# Mutating a minibinder against a STAS/SEC14 domain-containing protein

The target is a STAS/SEC14 domain-containing protein from Pseudomonadota.

Target sequence: MTYEVAWEGRGAVKRFFGHVTEDDMLQSVLETESDRRFDDLRYVINDFTDITGSSVTLPTIEDIAIADIGASHSNPSIRIAVVTTDPDIEALVNHYANSPLNAYETRIFSSMEAARVWLGPTCPPLSP

Starting binder sequence: MTDFEKDLKEKEQLEALPEIIQERAAEVAALERAVLAGGSEEAKDKFRRKTAALAHLIEVYELLAAHVEANAPQRERRRRAAGLRQ

This is the structural model for those sequences.
């Protein structure tokens, strides 16, 4: 398993590390969308800062987008922040964000701090 | 997103899904052949996960199709109501 999920306030932070597989990526989405806390979720932060590589493909991004379409019928109010400087991850996220399948507003940031500024009205500071 | 923008987005999604469903069905069929030819437990697990994902994809397609169909009469009612506000 190459990710951890930390639930906070109205958000979930997914930290990925090591080599990210297609199954781990999809499972991270299904895990949060099936959680009892999902209906109150207002943002997700996907943090890829510590990855060493990825075998995630465009078909997997499409499967994730389709899962999000289904989920958006019960919770349409999620924003997705992606923290990365990896150009391969950026390309995948841009494919999702620009796809007609896109259910949730998605933006890329080079740091966690930038992501939290964008989420500001829905993302209280985690700790001083 | 306005109601109109959301309706248009859903129609675009509905138009995109049939090709994806076909591709995923072909993937599941190939995995099934591999499992039947003596697949590992890992191959069997992948086949089960991809089959479940395909089933979910079809459910989402049916949800969107039903929602788009239901909205057609509501869009006509909205147009008539807007005409009453002259």
């Amino acid at each position: 398993m190459t990710y951890e999920v930390a639930w906070e306030g109205r958000g979930a932070v997914k930290r990925f590390f090591g080599h990210v597989t297609e199954d781990d990526m999809l499972q991270s989405v299904l895990e949060t969308e099936s959680d009892r806390r999902f209906d109150d979720l207002r943002y997700v932060i996907n943090d890829f800062t510590d990855i060493t590589g990825s075998s995630v493909t465009l078909p997997t991004i499409e499967d994730i987008a389709i899962a999000d379409i289904g989920a958006s019928h019960s919770n349409p109010s999620i924003r997705i922040a992606v923290v990365t400087t990896d150009p391969d991850i950026e390309a995948l996220v841009n494919h999702y964000a620009n796809s007609p399948l896109n259910a949730y507003e998605t933006r890329i940031f080079s740091s966690m701090e930038a992501a939290r500024v964008w989420l500001g009205p829905t993302c209280p500071p985690l700790s001083p | 997103m306005t109601d109109f923008e959301k309706d248009l987005k859903e129609k675009e999604q509905l138009e995109a899904l049939p090709e994806i469903i076909q591709e995923r069905a072909a993937e599941v069929a190939a995995l099934e052949r591999a499992v039947l030819a003596g697949g590992s437990e890992e191959a069997k697990d992948k086949f089960r996960r991809k089959t479940a994902a395909l089933a979910h994809l079809i459910e989402v397609y049916e949800l969107l199709a039903a929602h788009v169909e239901a909205n057609a009469p509501q869009r006509e009612r909205r147009r008539r109501a807007a005409g009453l506000r002259q």

All structures here are computed models, and all binding outcomes are predictions drawn from them, not measurements.

## Step 1

Problem: Could E12M with R24Y cost the binder some of its predicted grip?

Solution: Yes, the predicted grip loosens greatly. In binder helix 1, Glu12 grazes target Pro100, while Arg24 forms salt bridges with target Glu62 and Asp63 and hydrogen-bonds to the Pro59 backbone. The variant cannot be placed reliably. Losing a positive charge beside this acidic patch is a likely cause, though E12M may contribute. The start remains the working design.

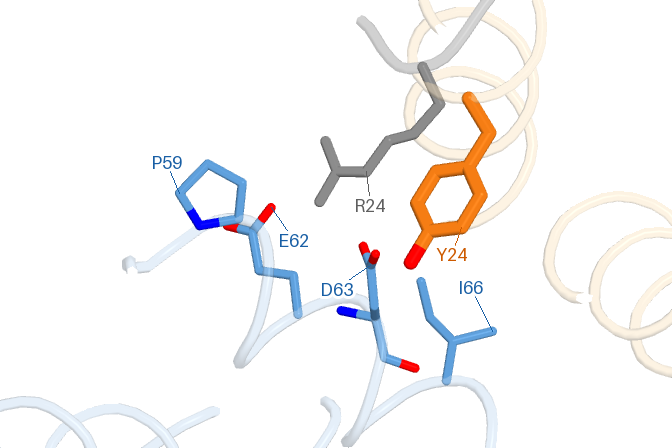
R24Y near target Pro59, Glu62, Asp63 and Ile66, with the old side chain gray, the new one orange and target residues blue. Dashes in these pictures mark polar contacts in a single prediction; the description keeps to bonds found in a majority of the models.

## Step 2

Problem: R24H with L63S: keep or toss, judging by predicted binding?

Solution: Toss; predicted binding worsens, and no dependable pose emerges. Histidine, shorter and mostly neutral, probably cannot replace the salt bridges of binder Arg24. Serine also removes the bulk that Leu63, in binder helix 2, rests against target His73.

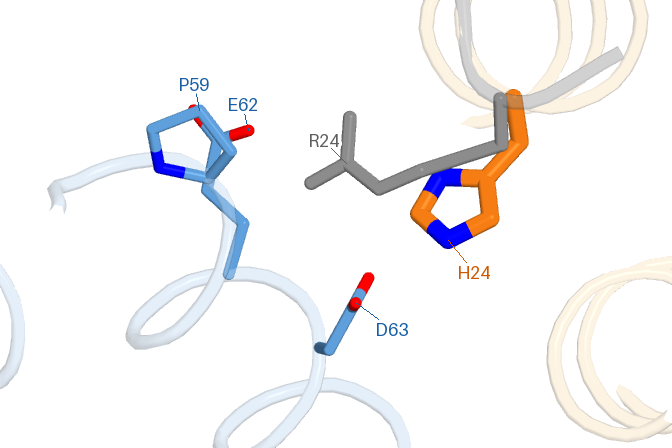
R24H overlaid on the earlier pose, near target Pro59, Glu62 and Asp63.

## Step 3

Problem: True or false: relative to the working design, A16V with I20V would favor predicted binding.

Solution: True. Predicted binding improves, and both mutations enter the working design. In binder helix 1, Ala16 grazed target Leu101, and Val16 also brushes Pro100. Binder Val20 touches target Ile66 more lightly than isoleucine did. Some packing is lost elsewhere, so the contacts do not readily explain the gain.

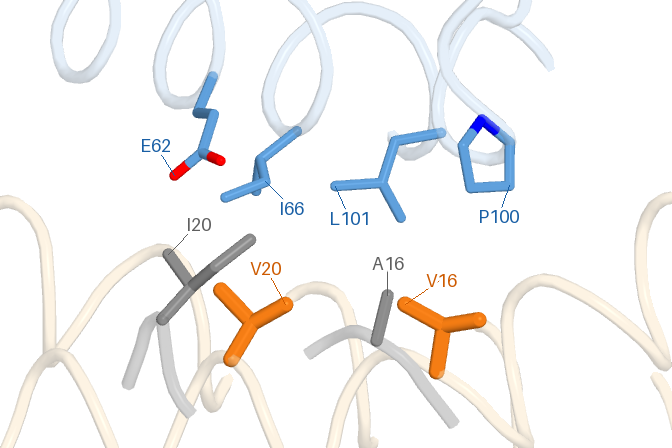
I20V and A16V near target Glu62, Ile66, Pro100 and Leu101.

## Step 4

Problem: With K9N and E12Y, is the binder expected to become less sticky?

Solution: Yes, far less sticky in the model. Both helix 1 positions still lie against target Pro100, but the hydrogen bonds from binder Lys9 to target Asn102 disappear. Asparagine may be too short to make them, although the tyrosine could also matter.

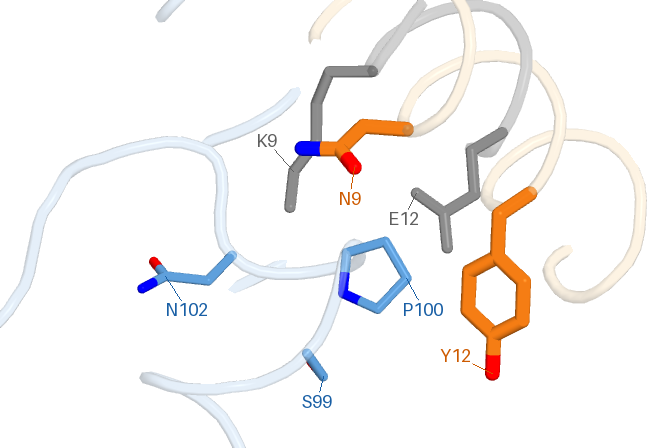
K9N and E12Y near target Ser99, Pro100 and Asn102.

## Step 5

Problem: Could A53Y with V60H weaken the binder's modelled grip?

Solution: Yes, the modelled grip loosens sharply. In binder helix 2, Tyr53 reaches target Asp63, Ile66 and Ala67, where alanine had no steady contact. Binder Val60 covered target Ile66, Ile69 and Gly70; histidine retains only Ile69 and adds a hydrogen bond to target His73. The pose shifts, suggesting that the larger rings do not fit the original arrangement.

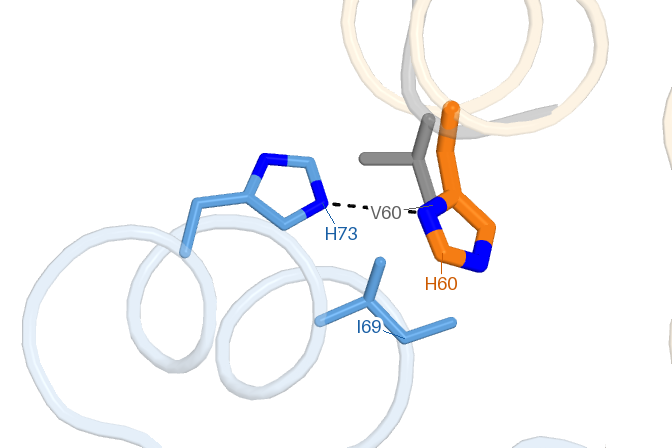
V60H near target Ile69 and His73, with the old binder overlaid on the new pose.

## Step 6

Problem: K9F with V16Y: do the predictions say keep or toss?

Solution: Toss; predicted binding is much worse, and the binder's placement is uncertain. Phenylalanine cannot reproduce lysine's hydrogen bonds to target Asn102, and tyrosine may crowd target Pro100 and Leu101, which valine only brushed.

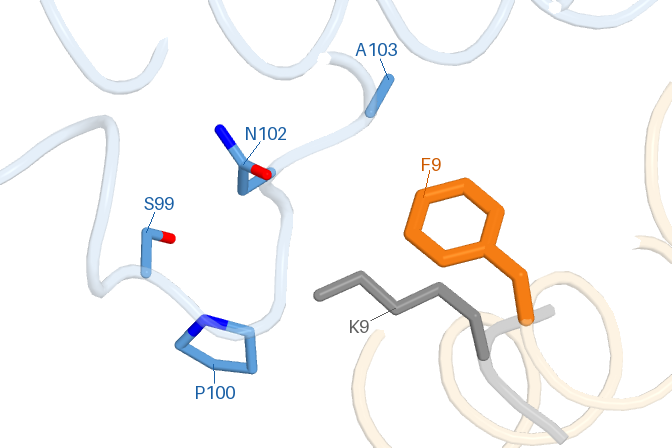
K9F near target Ser99, Pro100, Asn102 and Ala103.

## Step 7

Problem: True or false: V16L with A26E would improve on the working design's predicted binding.

Solution: False; predicted binding is about the same, and neither mutation is kept. Binder Leu16 sits more fully against target Pro100 and Leu101 than valine did, while binder position 26 has no steady contact either way. Added contact need not bring a gain.

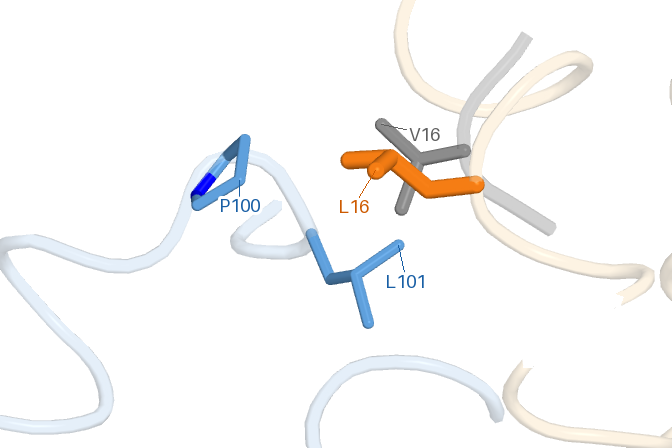
V16L near target Pro100 and Leu101.

## Step 8

Problem: With E12D and L64F, does the modelled binder become less sticky?

Solution: Yes, it is predicted to be much less sticky. Binder Glu12 rested on target Pro100, and Leu64, in binder helix 2, on target His73. Aspartate shortens the reach and phenylalanine adds a rigid ring, but without a trustworthy pose the cause stays open.

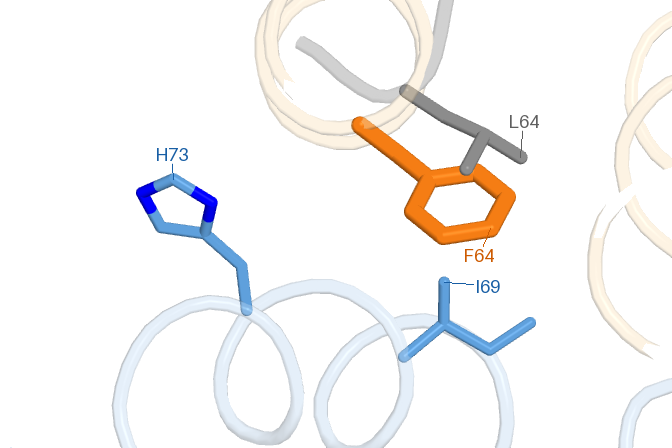
L64F near target Ile69 and His73.

## Step 9

Problem: Could E12P with L63A cost the binder some predicted grip?

Solution: Yes, the predicted grip loosens. Binder Pro12 still meets target Pro100, but binder Ala63 only skims target His73, and binder His56 leaves target Ala67. Reduced packing and proline's tendency to disrupt helices are both plausible causes.

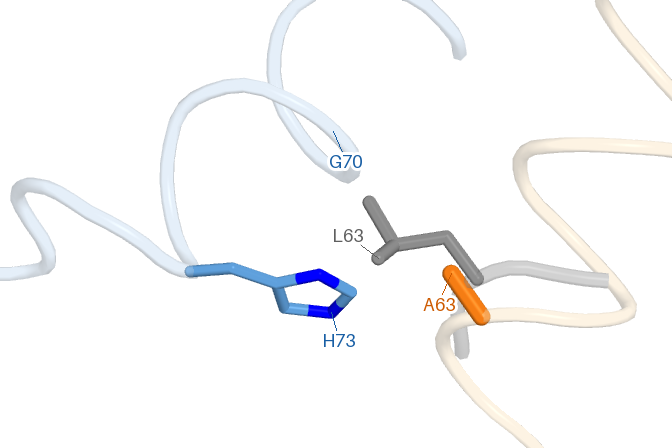
L63A near target Gly70 and His73.

## Step 10

Problem: A53S with L64F: keep or toss, on computed binding?

Solution: Toss; computed binding worsens greatly, with no reliable pose. Serine adds polarity where binder Ala53 had no steady contact, and phenylalanine again replaces the leucine on target His73. Both L64F variants fare badly, which casts suspicion on that mutation without isolating it.

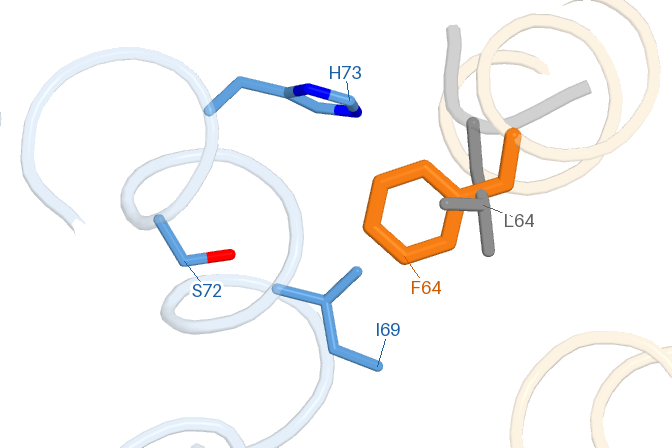
L64F near target Ile69, Ser72 and His73.

## Step 11

Problem: True or false: K9M with A53Y would favor binding in the model.

Solution: False; the pair disfavors predicted binding. Binder Tyr53 gains a hydrogen bond to target Asp23 and contact with Leu26. Binder Met9, however, merely grazes target Asn102, and losing lysine's hydrogen bonds there may outweigh those additions.

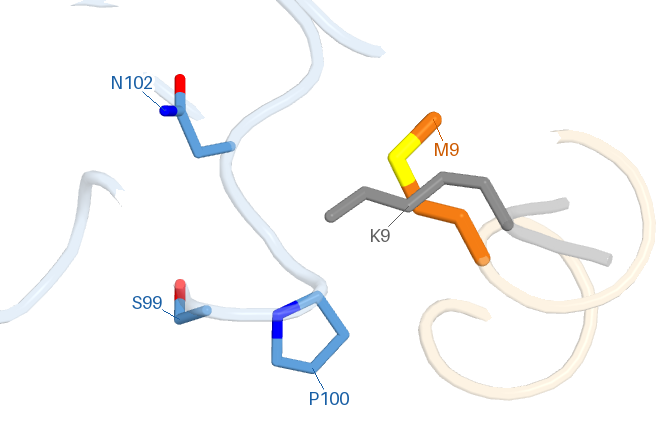
K9M near target Ser99, Pro100 and Asn102.

## Step 12

Problem: With V20I and A53L, is the binder predicted to become less sticky?

Solution: No, it is predicted to be far stickier, and both mutations join the working design. Restored binder Ile20 settles against target Ile66, while binder Leu53 reaches target Leu26 and Asp63, which alanine did not. Binder Arg24 and Leu57 also gain packing on target Asp63. The larger aliphatic side chains probably fill gaps, though their shares cannot be separated.

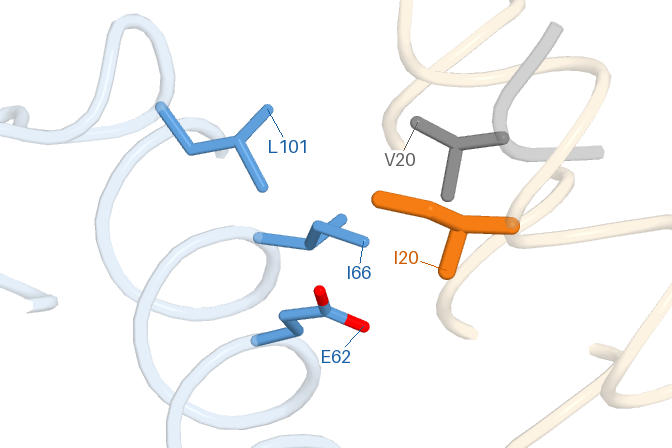
V20I near target Glu62, Ile66 and Leu101.

## Step 13

Problem: Could L17G with L57F loosen the computed grip?

Solution: Yes, the computed grip loosens severely, and the pose becomes uncertain. Binder Leu17 and Leu57 meet target Ile66 from different helices, with Leu57 also touching target Asp63. Glycine removes a side chain and tends to destabilize helices, while phenylalanine may be too bulky here.

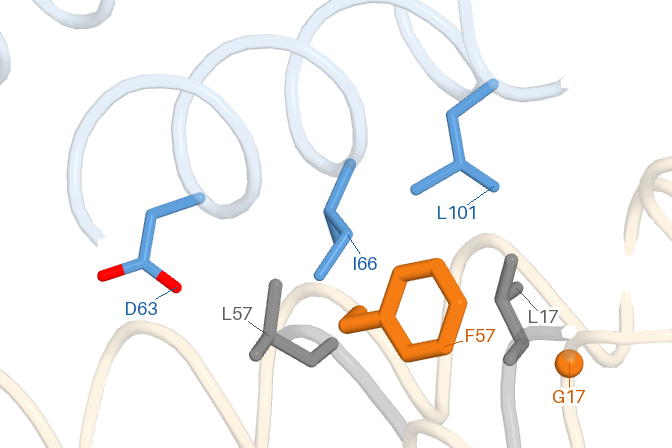
L57F and L17G near target Asp63, Ile66 and Leu101.

## Step 14

Problem: Q13V with L63T: keep or toss, as far as predicted binding goes?

Solution: Toss; predicted binding falls steeply. In binder helix 1, Val13 preserves glutamine's contact with target Ile69 and Leu101 but lacks its hydrogen bond to the Pro100 backbone. Binder Thr63 loses hold of target His73. Either loss could matter.

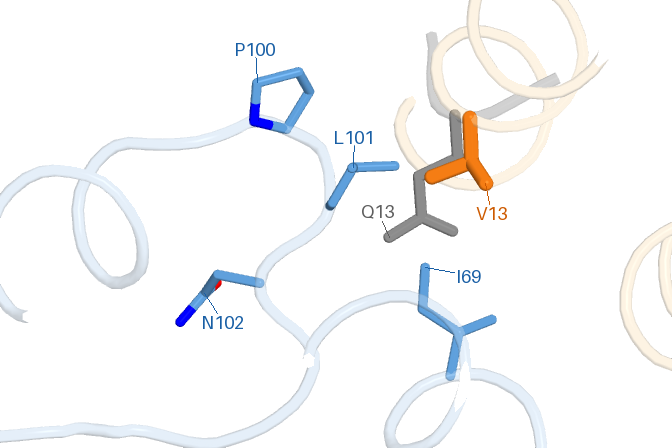
Q13V near target Ile69, Pro100, Leu101 and Asn102.

## Step 15

Problem: True or false: relative to the working design, V16I with L17I would favor modelled binding.

Solution: True. Modelled binding improves, and both mutations carry forward. Binder Ile16 adds target Pro100 to valine's contact with Leu101. Binder Ile17 keeps target Ile66 and also reaches Leu101. Together they may fit better between the target's helix and loop.

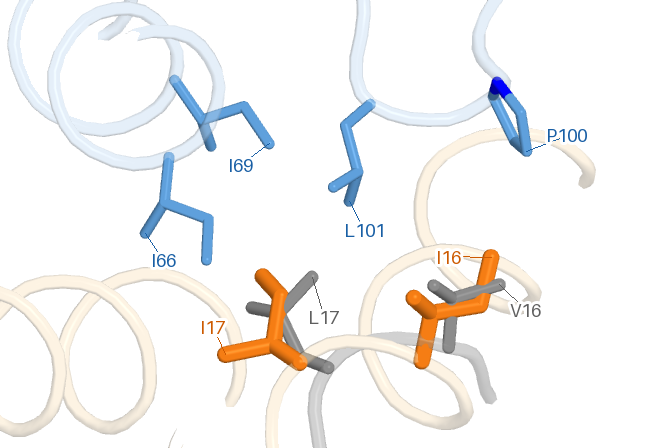
L17I and V16I near target Ile66, Ile69, Pro100 and Leu101.

## Step 16

Problem: With K9R and A43V, does the binder become less sticky in the model?

Solution: No, it is predicted to be about equally sticky, so the working design stands. Binder Arg9, another long hydrogen-bond donor, preserves the bond to the target's Asn102 backbone. Binder position 43 makes no lasting contact either way. A salt bridge from binder Lys50 to target Glu22 disappears without evident net cost.

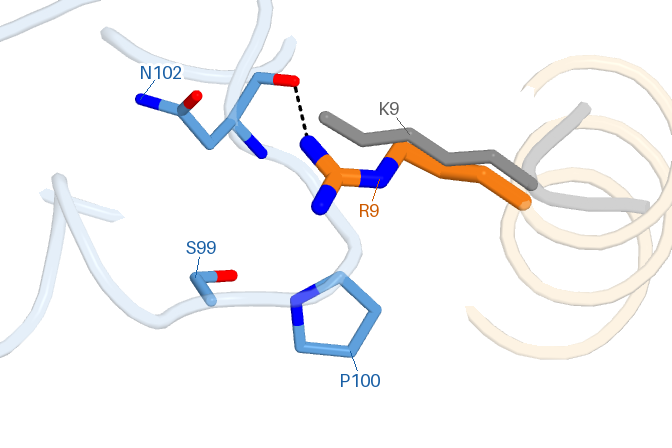
K9R near target Ser99, Pro100 and Asn102.

## Step 17

Problem: Could L57H with V60M cost the binder some of its expected grip?

Solution: Yes, the expected grip loosens. Binder His57 retains leucine's contacts and adds a hydrogen bond to target Asp63, but binder Met60 loses target Ile69. Binder Arg24 and Leu63 also lose packing on target Asp63 and His73, respectively. The new bond apparently cannot offset the poorer fit.

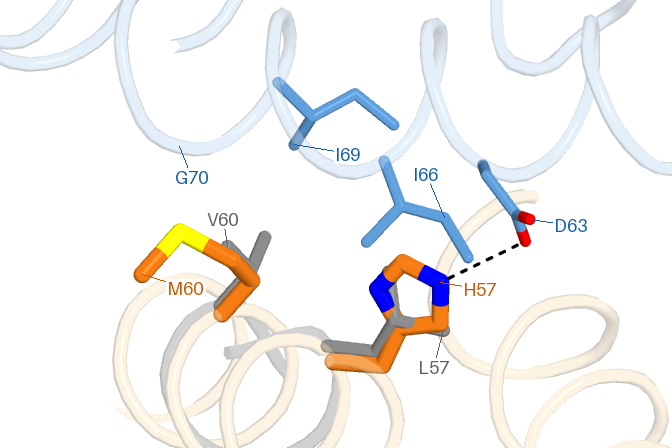
V60M and L57H near target Asp63, Ile66, Ile69 and Gly70.

## Step 18

Problem: R49K with L63M: keep or toss, by predicted binding?

Solution: Either; predicted binding is essentially unaffected, and the working design stays unchanged. In binder helix 2, Lys49 keeps arginine's salt bridge to target Asp23, and Met63 covers target Gly70 and His73 as leucine did. Conserving charge and nonpolar bulk seems sufficient.

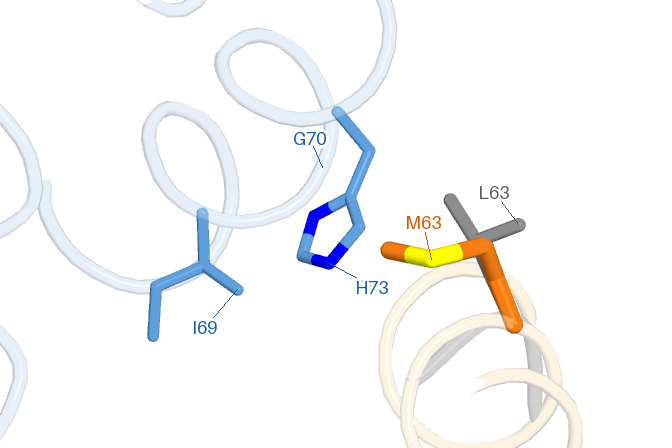
L63M near target Ile69, Gly70 and His73.

## What this target wants from a binder

The best design comes from step 15. It differs from the start by A16I, L17I and A53L and is predicted to bind far better, with a confidently modelled interface.

Final sequence: MTDFEKDLKEKEQLEIIPEIIQERAAEVAALERAVLAGGSEEAKDKFRRKTALLAHLIEVYELLAAHVEANAPQRERRRRAAGLRQ

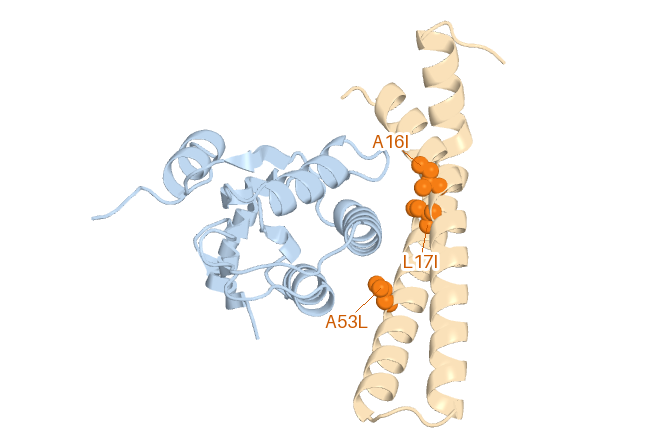
The final complex, with the target pale blue, the binder pale orange and side chains that differ from the start as orange spheres.

Because the mutations come in pairs, preferences at single positions are inferences. The predictions favor aliphatic side chains around target Ile66, Ile69 and Leu101, supplied by binder Ile16, Ile17, Ile20, Leu57 and Val60. They also favor binder Leu53 against target Leu26, and leucine or methionine at binder position 63 against target His73.

Around this core, the favored designs hydrogen-bond to the target's loop backbone through binder Gln13 and lysine or arginine at position 9. They also match charges, with binder Arg24 facing target Glu62 and Asp63, and arginine or lysine at binder position 49 facing target Asp23.

The predictions disfavor variants that remove those polar links at binder positions 9, 13 or 24, shrink positions 17 or 63, or put aromatic rings at positions 16, 53, 57, 60 or 64.